Scientist: The target is a DUF2480 family protein from Flavobacteriales, possibly just one domain of it: MPCNPRDDYPMETPLPEPIRNRVDESGIIALDLDALTPKSKVRGLDLSAYLEQGLILREKPFRAAMAELSADDWNGSTVALHCASDAILPDWAWMLATSKLTALGARVCIGDENRTRERLLLDAIDTLDLEPYRDGRLVIKGCAQGTTAESLARIIERLQPVALSIFYGEPCSSVPVYKRPKNSR

The starting design is a 67-residue minibinder: NPFIDRVLAEIQAEFNMSDRLARRWKKEFEKLVRKNPGISDDELEDTQYDAVEEYYGRPGHHHHHHQ

Modelled complex:
């Protein structure tokens, strides 16, 4: 379901759905993936920049470089901590960089920016308070940059046990995903 | 490159390095040689030990044992 859809169904009559009608008539609860994602700046830190000859990460120069990182640049950011080359980095390098960035008030994700945005969305889904959605008719919407098959699967796993129904949609169309059985439970 | 292979086998044994990691190091040392075609065997051996010793946190332990 892409973020820029265009549908051709009419507004009213036999259409099985304009999203508008479901919201107005049934008390549908929207869960907007864009609103769920933290608004913090995602900023990359590429450890390949510290390699001697593209090969050797020297501990003392690397530690000194990490000490020069400034809170003015990193506080409040989510850092995509990665290595753009295929160089072999020791485990302590990842740990040292993470320790410094954490002390500066940053959050760290290992990976490029796309992976980092996926991790932010997954974490938001994992910590979502489910009680506002209990027994609700839900529409999941939005085009968050962290939206992947994995994040969409995760939000269904979390919401389905509490929801009455779940649709997935863009402003001009939606797809039914789940409806609670009527005779059970 | 047989020289890289011989030195890396010695390094692998000394550090108990897995075959997978050794294959990754081999690719890096081959890239180093391509970038530095005039590198001598002694310099290449020293660089191989230097890189792996720094990776394991043991720099400077083998400067004179390269034979």
């Amino acid at each position: 379901m892409p973020c820029n859809p265009r549908d051709d169904y009419p507004m009213e009559t036999p259409l099985p759905e304009p999203i508008r009608n479901r919201v107005d008539e049934s008390g549908i609860i929207a869960l907007d993936l864009d609103a769920l994602t933290p608004k913090s700046k995602v900023r990359g830190l590429d450890l390949s920049a510290y390699l001697e000859q593209g090969l050797i990460l020297r501990e003392k120069p690397f530690r000194a470089a990490m000490a020069e990182l400034s809170a003015d640049d990193w506080n409040g950011s989510t850092v995509a901590l990665h290595c753009a080359s295929d160089a072999i980095l020791p485990d302590w390098a990842w740990m040292l960089a993470t320790s410094k960035l954490t002390a500066l008030g940053a959050r760290v994700c290992i990976g490029d920016e796309n992976r980092t945005r996926e991790r932010l969305l997954l974490d938001a889904i994992d910590t979502l308070d489910l009680e506002p959605y209990r027994d609700g008719r839900l529409v999941i919407k939005g085009c968050a940059q962290g939206t992947t098959a994995e994040s969409l699967a995760r939000i269904i796993e979390r919401l389905q046990p509490v929801a009455l129904s779940i649709f997935y949609g863009e402003p001009c169309s939606s797809v039914p995903v789940y409806k609670r059985p009527k005779n059970s439970r | 490159n047989p020289f890289i292979d011989r030195v890396l086998a010695e390094i692998q044994a000394e550090f108990n390095m897995s075959d997978r990691l050794a294959r990754r190091w081999k690719k890096e040392f081959e890239k180093l040689v391509r970038k530095n075609p005039g590198i001598s065997d002694d310099e290449l051996e020293d660089t191989q030990y230097d890189a792996v010793e720094e990776y394991y946190g043991r720099p400077g332990h083998h400067h004179h044992h390269h034979q």

How does it sit?

Colleague: Its second and third helices lie against two stretches of the target, mostly loop: Q53 to E59 and D86 to P90. Binder residues L21, R24, W25, E28 and Y55 gather around target I88. Binder F29 and A51 meet target L55, while binder D50 and E54 pair with target R58. All the structures and binding effects here are computed, not measured.

Scientist: The first trial edits the binder with W25->E and D50->W. W25 rests on target I88, and D50 forms a salt bridge with target R58. Does the pair make the binder stick better?

Colleague: No, predicted binding is far worse, and no reliable placement emerges. A charge replaces a hydrophobic contact and a salt bridge loses its acid, so either edit could be responsible. The starting design remains the parent, the best so far on which edits are made.

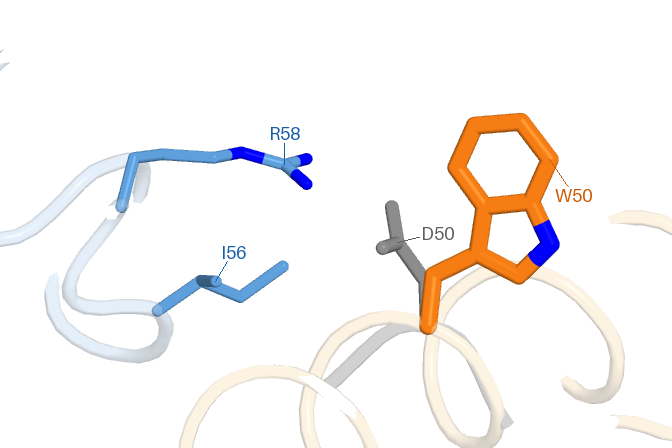
D50->W near target I56 and R58, with the variant laid onto the earlier design's pose; the old side chain is gray, the new one orange and target residues blue. In every panel, a dashed line is a polar contact in that particular model; the description keeps to bonds found in a majority of the models.

Scientist: Binder E28 touches target I88 and sits near the like charge of D86. Binder E54 contacts target I56, salt-bridges R58 and hydrogen-bonds to the E59 backbone. Good or bad for binding: E28->Q with E54->H?

Colleague: Good, by prediction, and this becomes the parent. Q28 hydrogen-bonds to the side chain and backbone of D86, while H54 stays against I56 and hydrogen-bonds to R58. Replacing repulsion with an amide's hydrogen bonds plausibly helps, though neither edit is isolated.

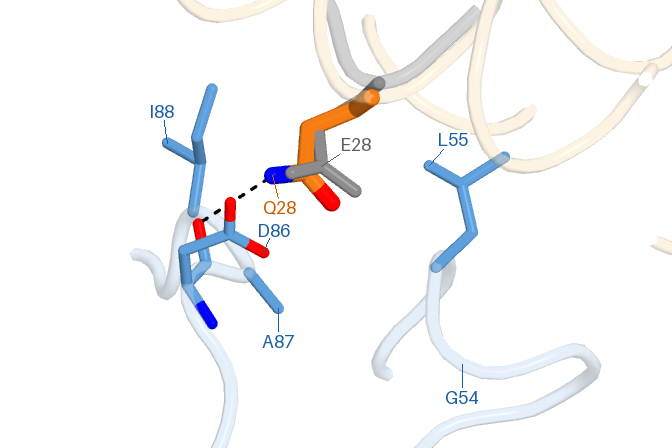
E28->Q with target G54, L55, D86, A87 and I88.

Scientist: Binder K27 has no lasting contact with the target. Is K27->P favourable or unfavourable?

Colleague: Unfavourable in the prediction. P27 makes no steady contact either, and binder A51 loses target I56. Proline lacks the backbone hydrogen that a helix needs, so it probably distorts helix 2.

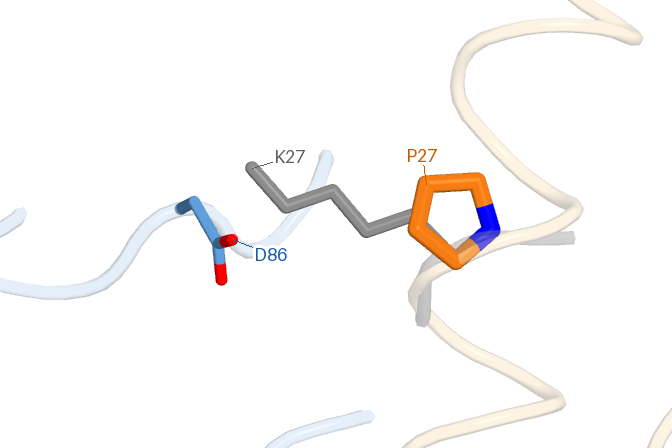
K27->P with target D86.

Scientist: Should I prioritize W25->L, at the binder tryptophan lying against target I88?

Colleague: No, expected binding falls sharply, with no dependable docked structure. Leucine is still hydrophobic, so the large ring seems to matter, perhaps for covering I88 or supporting the binder's fold.

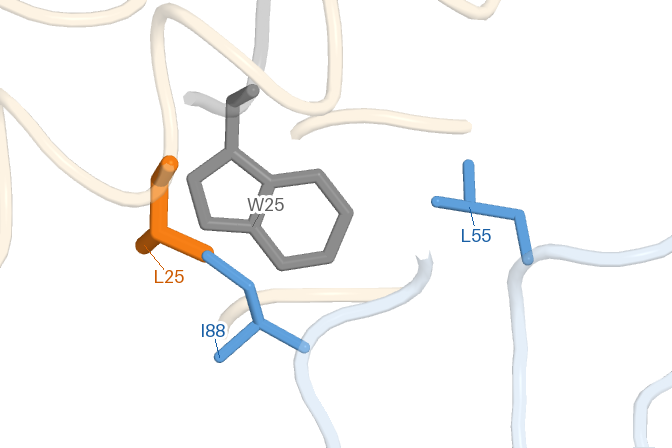
W25->L with target L55 and I88.

Scientist: Binder L32 only grazes target Q53 and L55. How does L32->F compare with the parent in affinity?

Colleague: It is predicted to outperform the parent, and replaces it. F32 settles against both residues, suggesting that its broad ring fills space leucine leaves open. Elsewhere, binder H54 trades its hydrogen bond to target R58 for a backbone one with target W92, and binder Q28 loses its packing against D86.

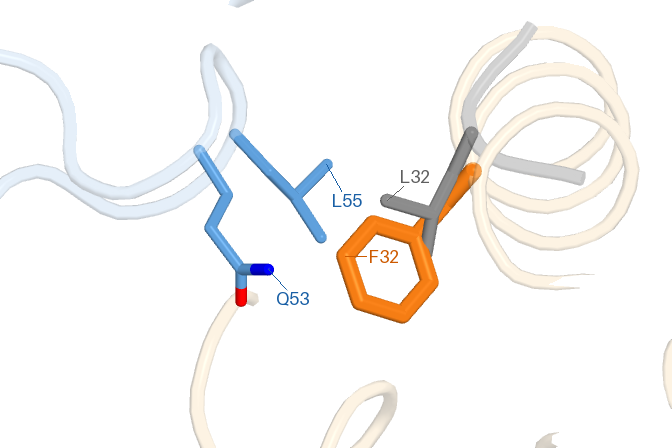
L32->F with target Q53 and L55.

Scientist: The binder's own R58 lies in a loop without steady target contact. Does R58->M improve binding?

Colleague: No, modelled binding stays roughly where it was, so the parent stands. Methionine doesn't engage the target either, which likely explains the indifference. Binder H54 switches from target W92 back to target R58.

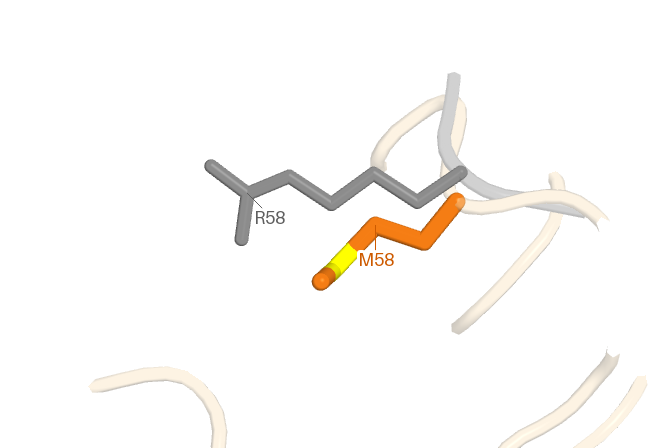
Binder edit R58->M, with no target residue close enough to be drawn.

Scientist: Binder F32 lies on target Q53 and L55. Is F32->E good or bad?

Colleague: Very bad, as computed, and the binder finds no convincing position. A carboxylate is costly to strip of water and probably cannot replace a ring against L55.

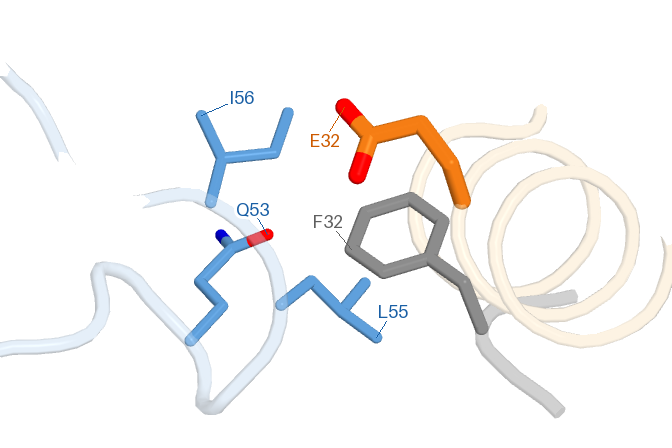
F32->E with target Q53, L55 and I56.

Scientist: Take R24->K with F32->R. Binder R24 leans on target I88, and F32 on Q53 and L55. Favourable or unfavourable?

Colleague: Strongly unfavourable, the prediction says. K24 keeps I88, and R32 hydrogen-bonds to Q53 but gives up the packing. Binder L21 also loses I88, A51 loses I56, and H54 loses W92. Lost hydrophobic coverage is a plausible cause, though the edits' shares are unknown.

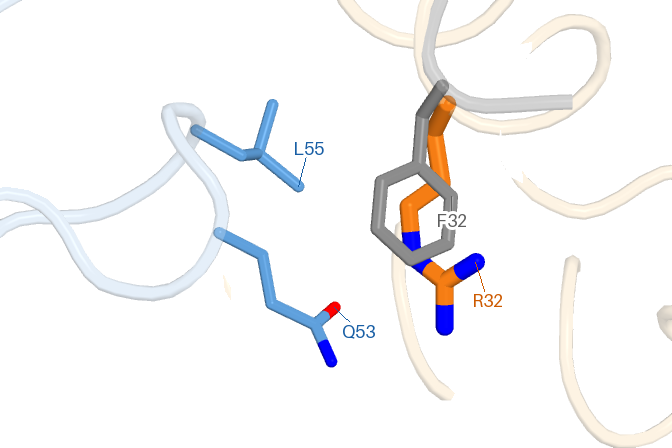
F32->R with target Q53 and L55.

Scientist: Binder F29 contacts target L55, while D50 now touches target I56 as well as pairing with R58. Should I prioritize F29->V with D50->E?

Colleague: No, predicted binding drops steeply. E50 keeps both contacts, but V29 no longer reaches L55. Binder Q28 shifts toward L55 and the I88 backbone, abandoning its hydrogen bonds to D86, and F32 loses Q53. I suspect the gap left by the ring, but it isn't tested alone.

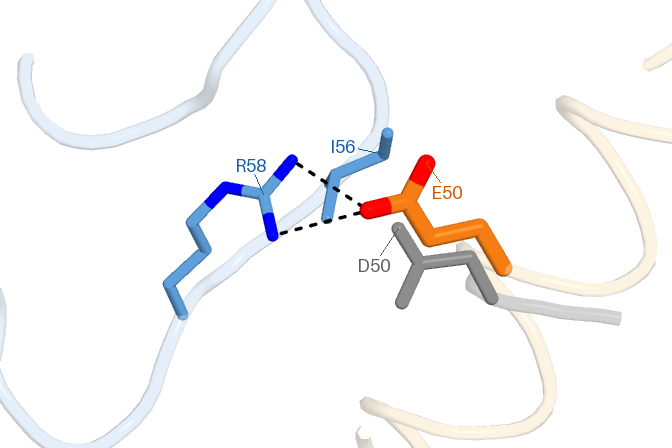
D50->E with target I56 and R58.

Scientist: Binder N36, in a loop, brushes target Q53, and A51 sits against target L55 and I56. How does N36->D with A51->P compare with the parent?

Colleague: Its computed affinity falls far short, and its placement is uncertain. Proline may disrupt helix 3 just where it meets the target, although the added charge could contribute.

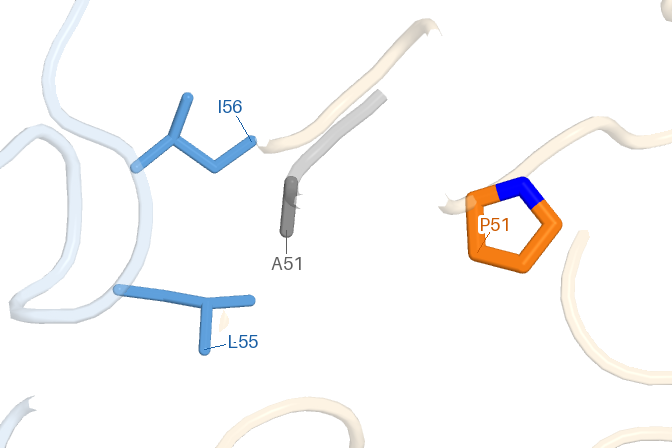
A51->P near target L55 and I56, with the variant laid onto the earlier design's pose.

Scientist: Binder L21 and R24 both touch target I88. Do L21->E and R24->F tighten binding?

Colleague: No, they are predicted to weaken it greatly, leaving no trustworthy complex. Glutamate beside hydrophobic I88 may be costly, or the rigid ring may fit poorly where arginine can bend.

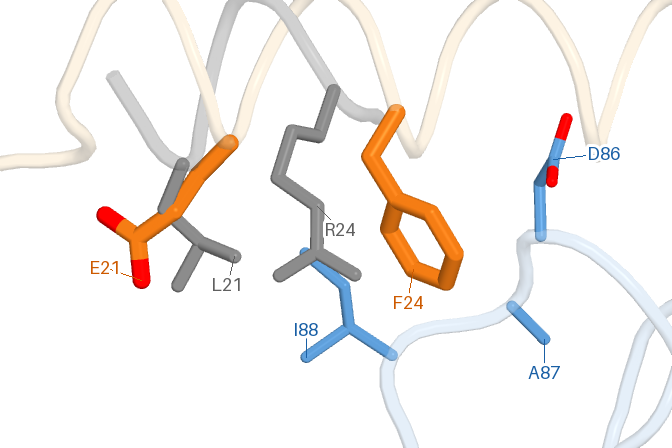
R24->F and L21->E with target D86, A87 and I88.

Scientist: Good or bad: F32->I with D50->E? In the parent, F32 covers target Q53 and L55, and D50 meets target I56 and R58.

Colleague: Bad, in the model. E50 again preserves its contacts, but I32 reaches only L55. Binder A51 loses I56, and H54 swaps W92 for R58. The smaller side chain probably covers this patch less well, though a cost from E50 can't be excluded.

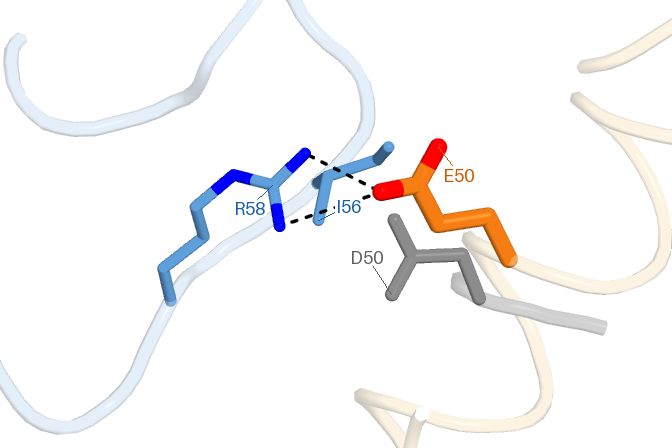
D50->E with target I56 and R58.

Scientist: At those same two positions, with the same parent contacts, is F32->M with D50->P favourable?

Colleague: It is predicted to be highly unfavourable, without a credible binding arrangement. Proline removes the acid facing target R58 and may bend helix 3, so this says little about methionine itself.

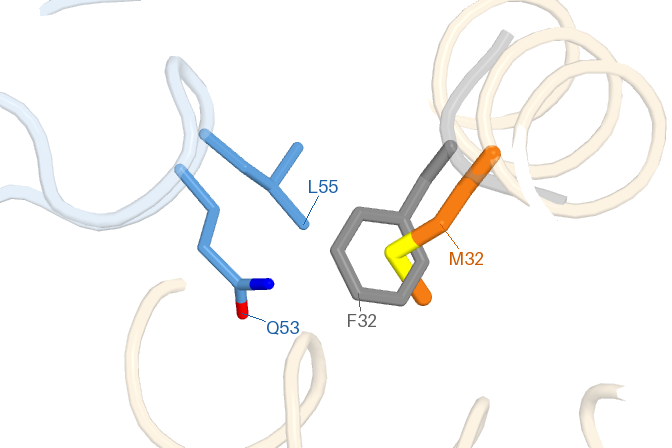
F32->M near target Q53 and L55, with the variant laid onto the earlier design's pose.

Scientist: Binder Y55 spans target I88, L89 and P90. Is Y55->H worth prioritizing?

Colleague: No, expected binding falls. H55 retains only P90, so the smaller, more polar ring seems unable to cover this hydrophobic stretch.

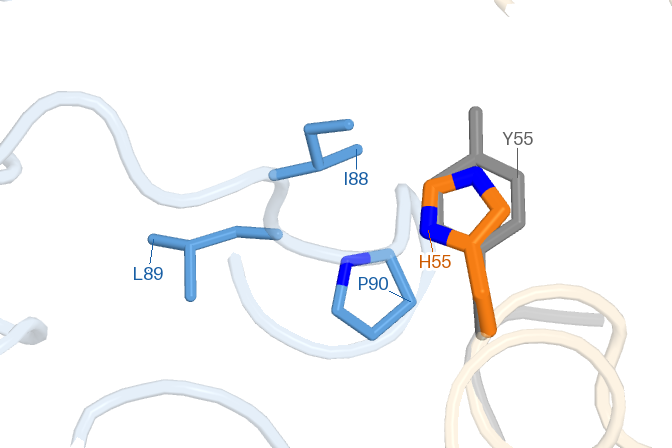
Y55->H with target I88, L89 and P90.

Scientist: Binder R20 has no steady target contact. H54 lies against target I56, L57 and R58, with a backbone hydrogen bond to W92. How does R20->E with H54->E compare?

Colleague: It outperforms the parent in predicted affinity and is carried forward. E54 regains its original salt bridge with R58 and hydrogen bond to the E59 backbone, and binder Q28 packs against D86 again. E20 still makes no steady contact. The restored charge pair is an appealing explanation, but E20 could also act through overall charge or helix stability.

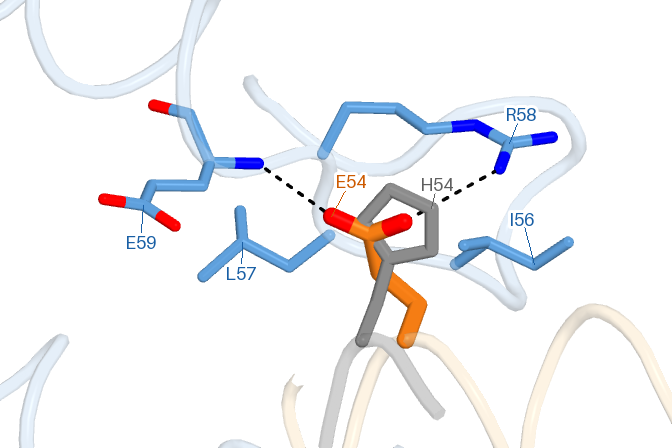
H54->E with target I56, L57, R58 and E59.

Scientist: Binder Q28 hydrogen-bonds to target D86 and touches I88, while D50 meets target I56 and R58. Do Q28->R and D50->K make the binder stick better?

Colleague: No, modelled binding is much worse. R28 forms a salt bridge with D86, hydrogen-bonds to the target's G54 backbone and contacts L55, A87 and I88. However, K50 puts a positive charge beside target R58, and binder E54 loses its bond to E59. That repulsion may outweigh the new contacts, but arginine might also be a poor fit.

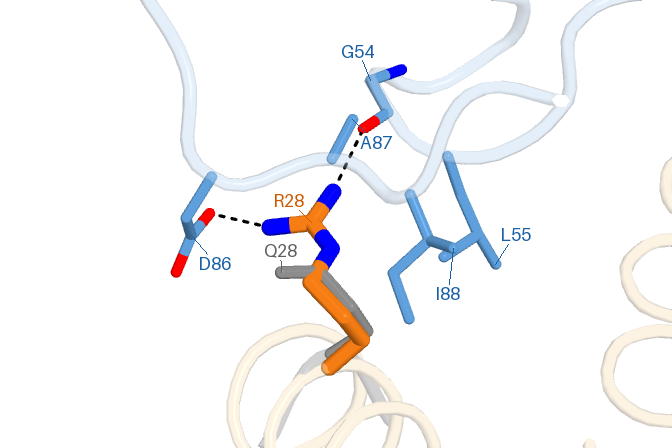
Q28->R with target G54, L55, D86, A87 and I88.

Scientist: Which design comes out best overall?

Colleague: The one carrying R20->E, E28->Q and L32->F, with position 54 back at glutamate: NPFIDRVLAEIQAEFNMSDELARRWKKQFEKFVRKNPGISDDELEDTQYDAVEEYYGRPGHHHHHHQ

It is predicted to bind far better than the starting design, with a confidently modelled interface that also includes a salt bridge from binder K31 to target D86.

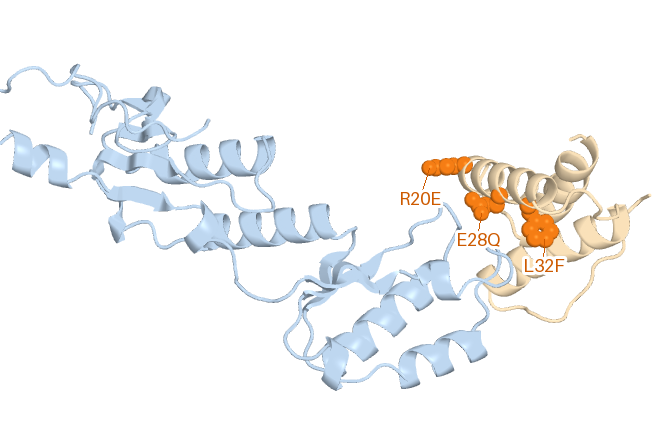
The whole final complex, with the target pale blue, the binder pale orange and side chains that differ from the start as orange spheres.

Scientist: So what does this target want from a binder?

Colleague: The predictions favor broad aromatic side chains on its hydrophobic loop residues: binder W25 on I88, F32 on Q53 and L55, and Y55 across I88 to P90. Single edits support each of these. With less certainty, since they were changed only in pairs, they favor keeping binder L21 and R24 around I88, F29 on L55, and small A51 against L55 and I56.

For the polar contacts, they favor a neutral hydrogen-bonding amide at binder position 28 beside target D86, and acids at 50 and 54 facing target R58. They argue against shrinking the aromatic rings, putting charges on the hydrophobic patches, setting like charges beside target D86 or R58, and placing proline in either contacting helix.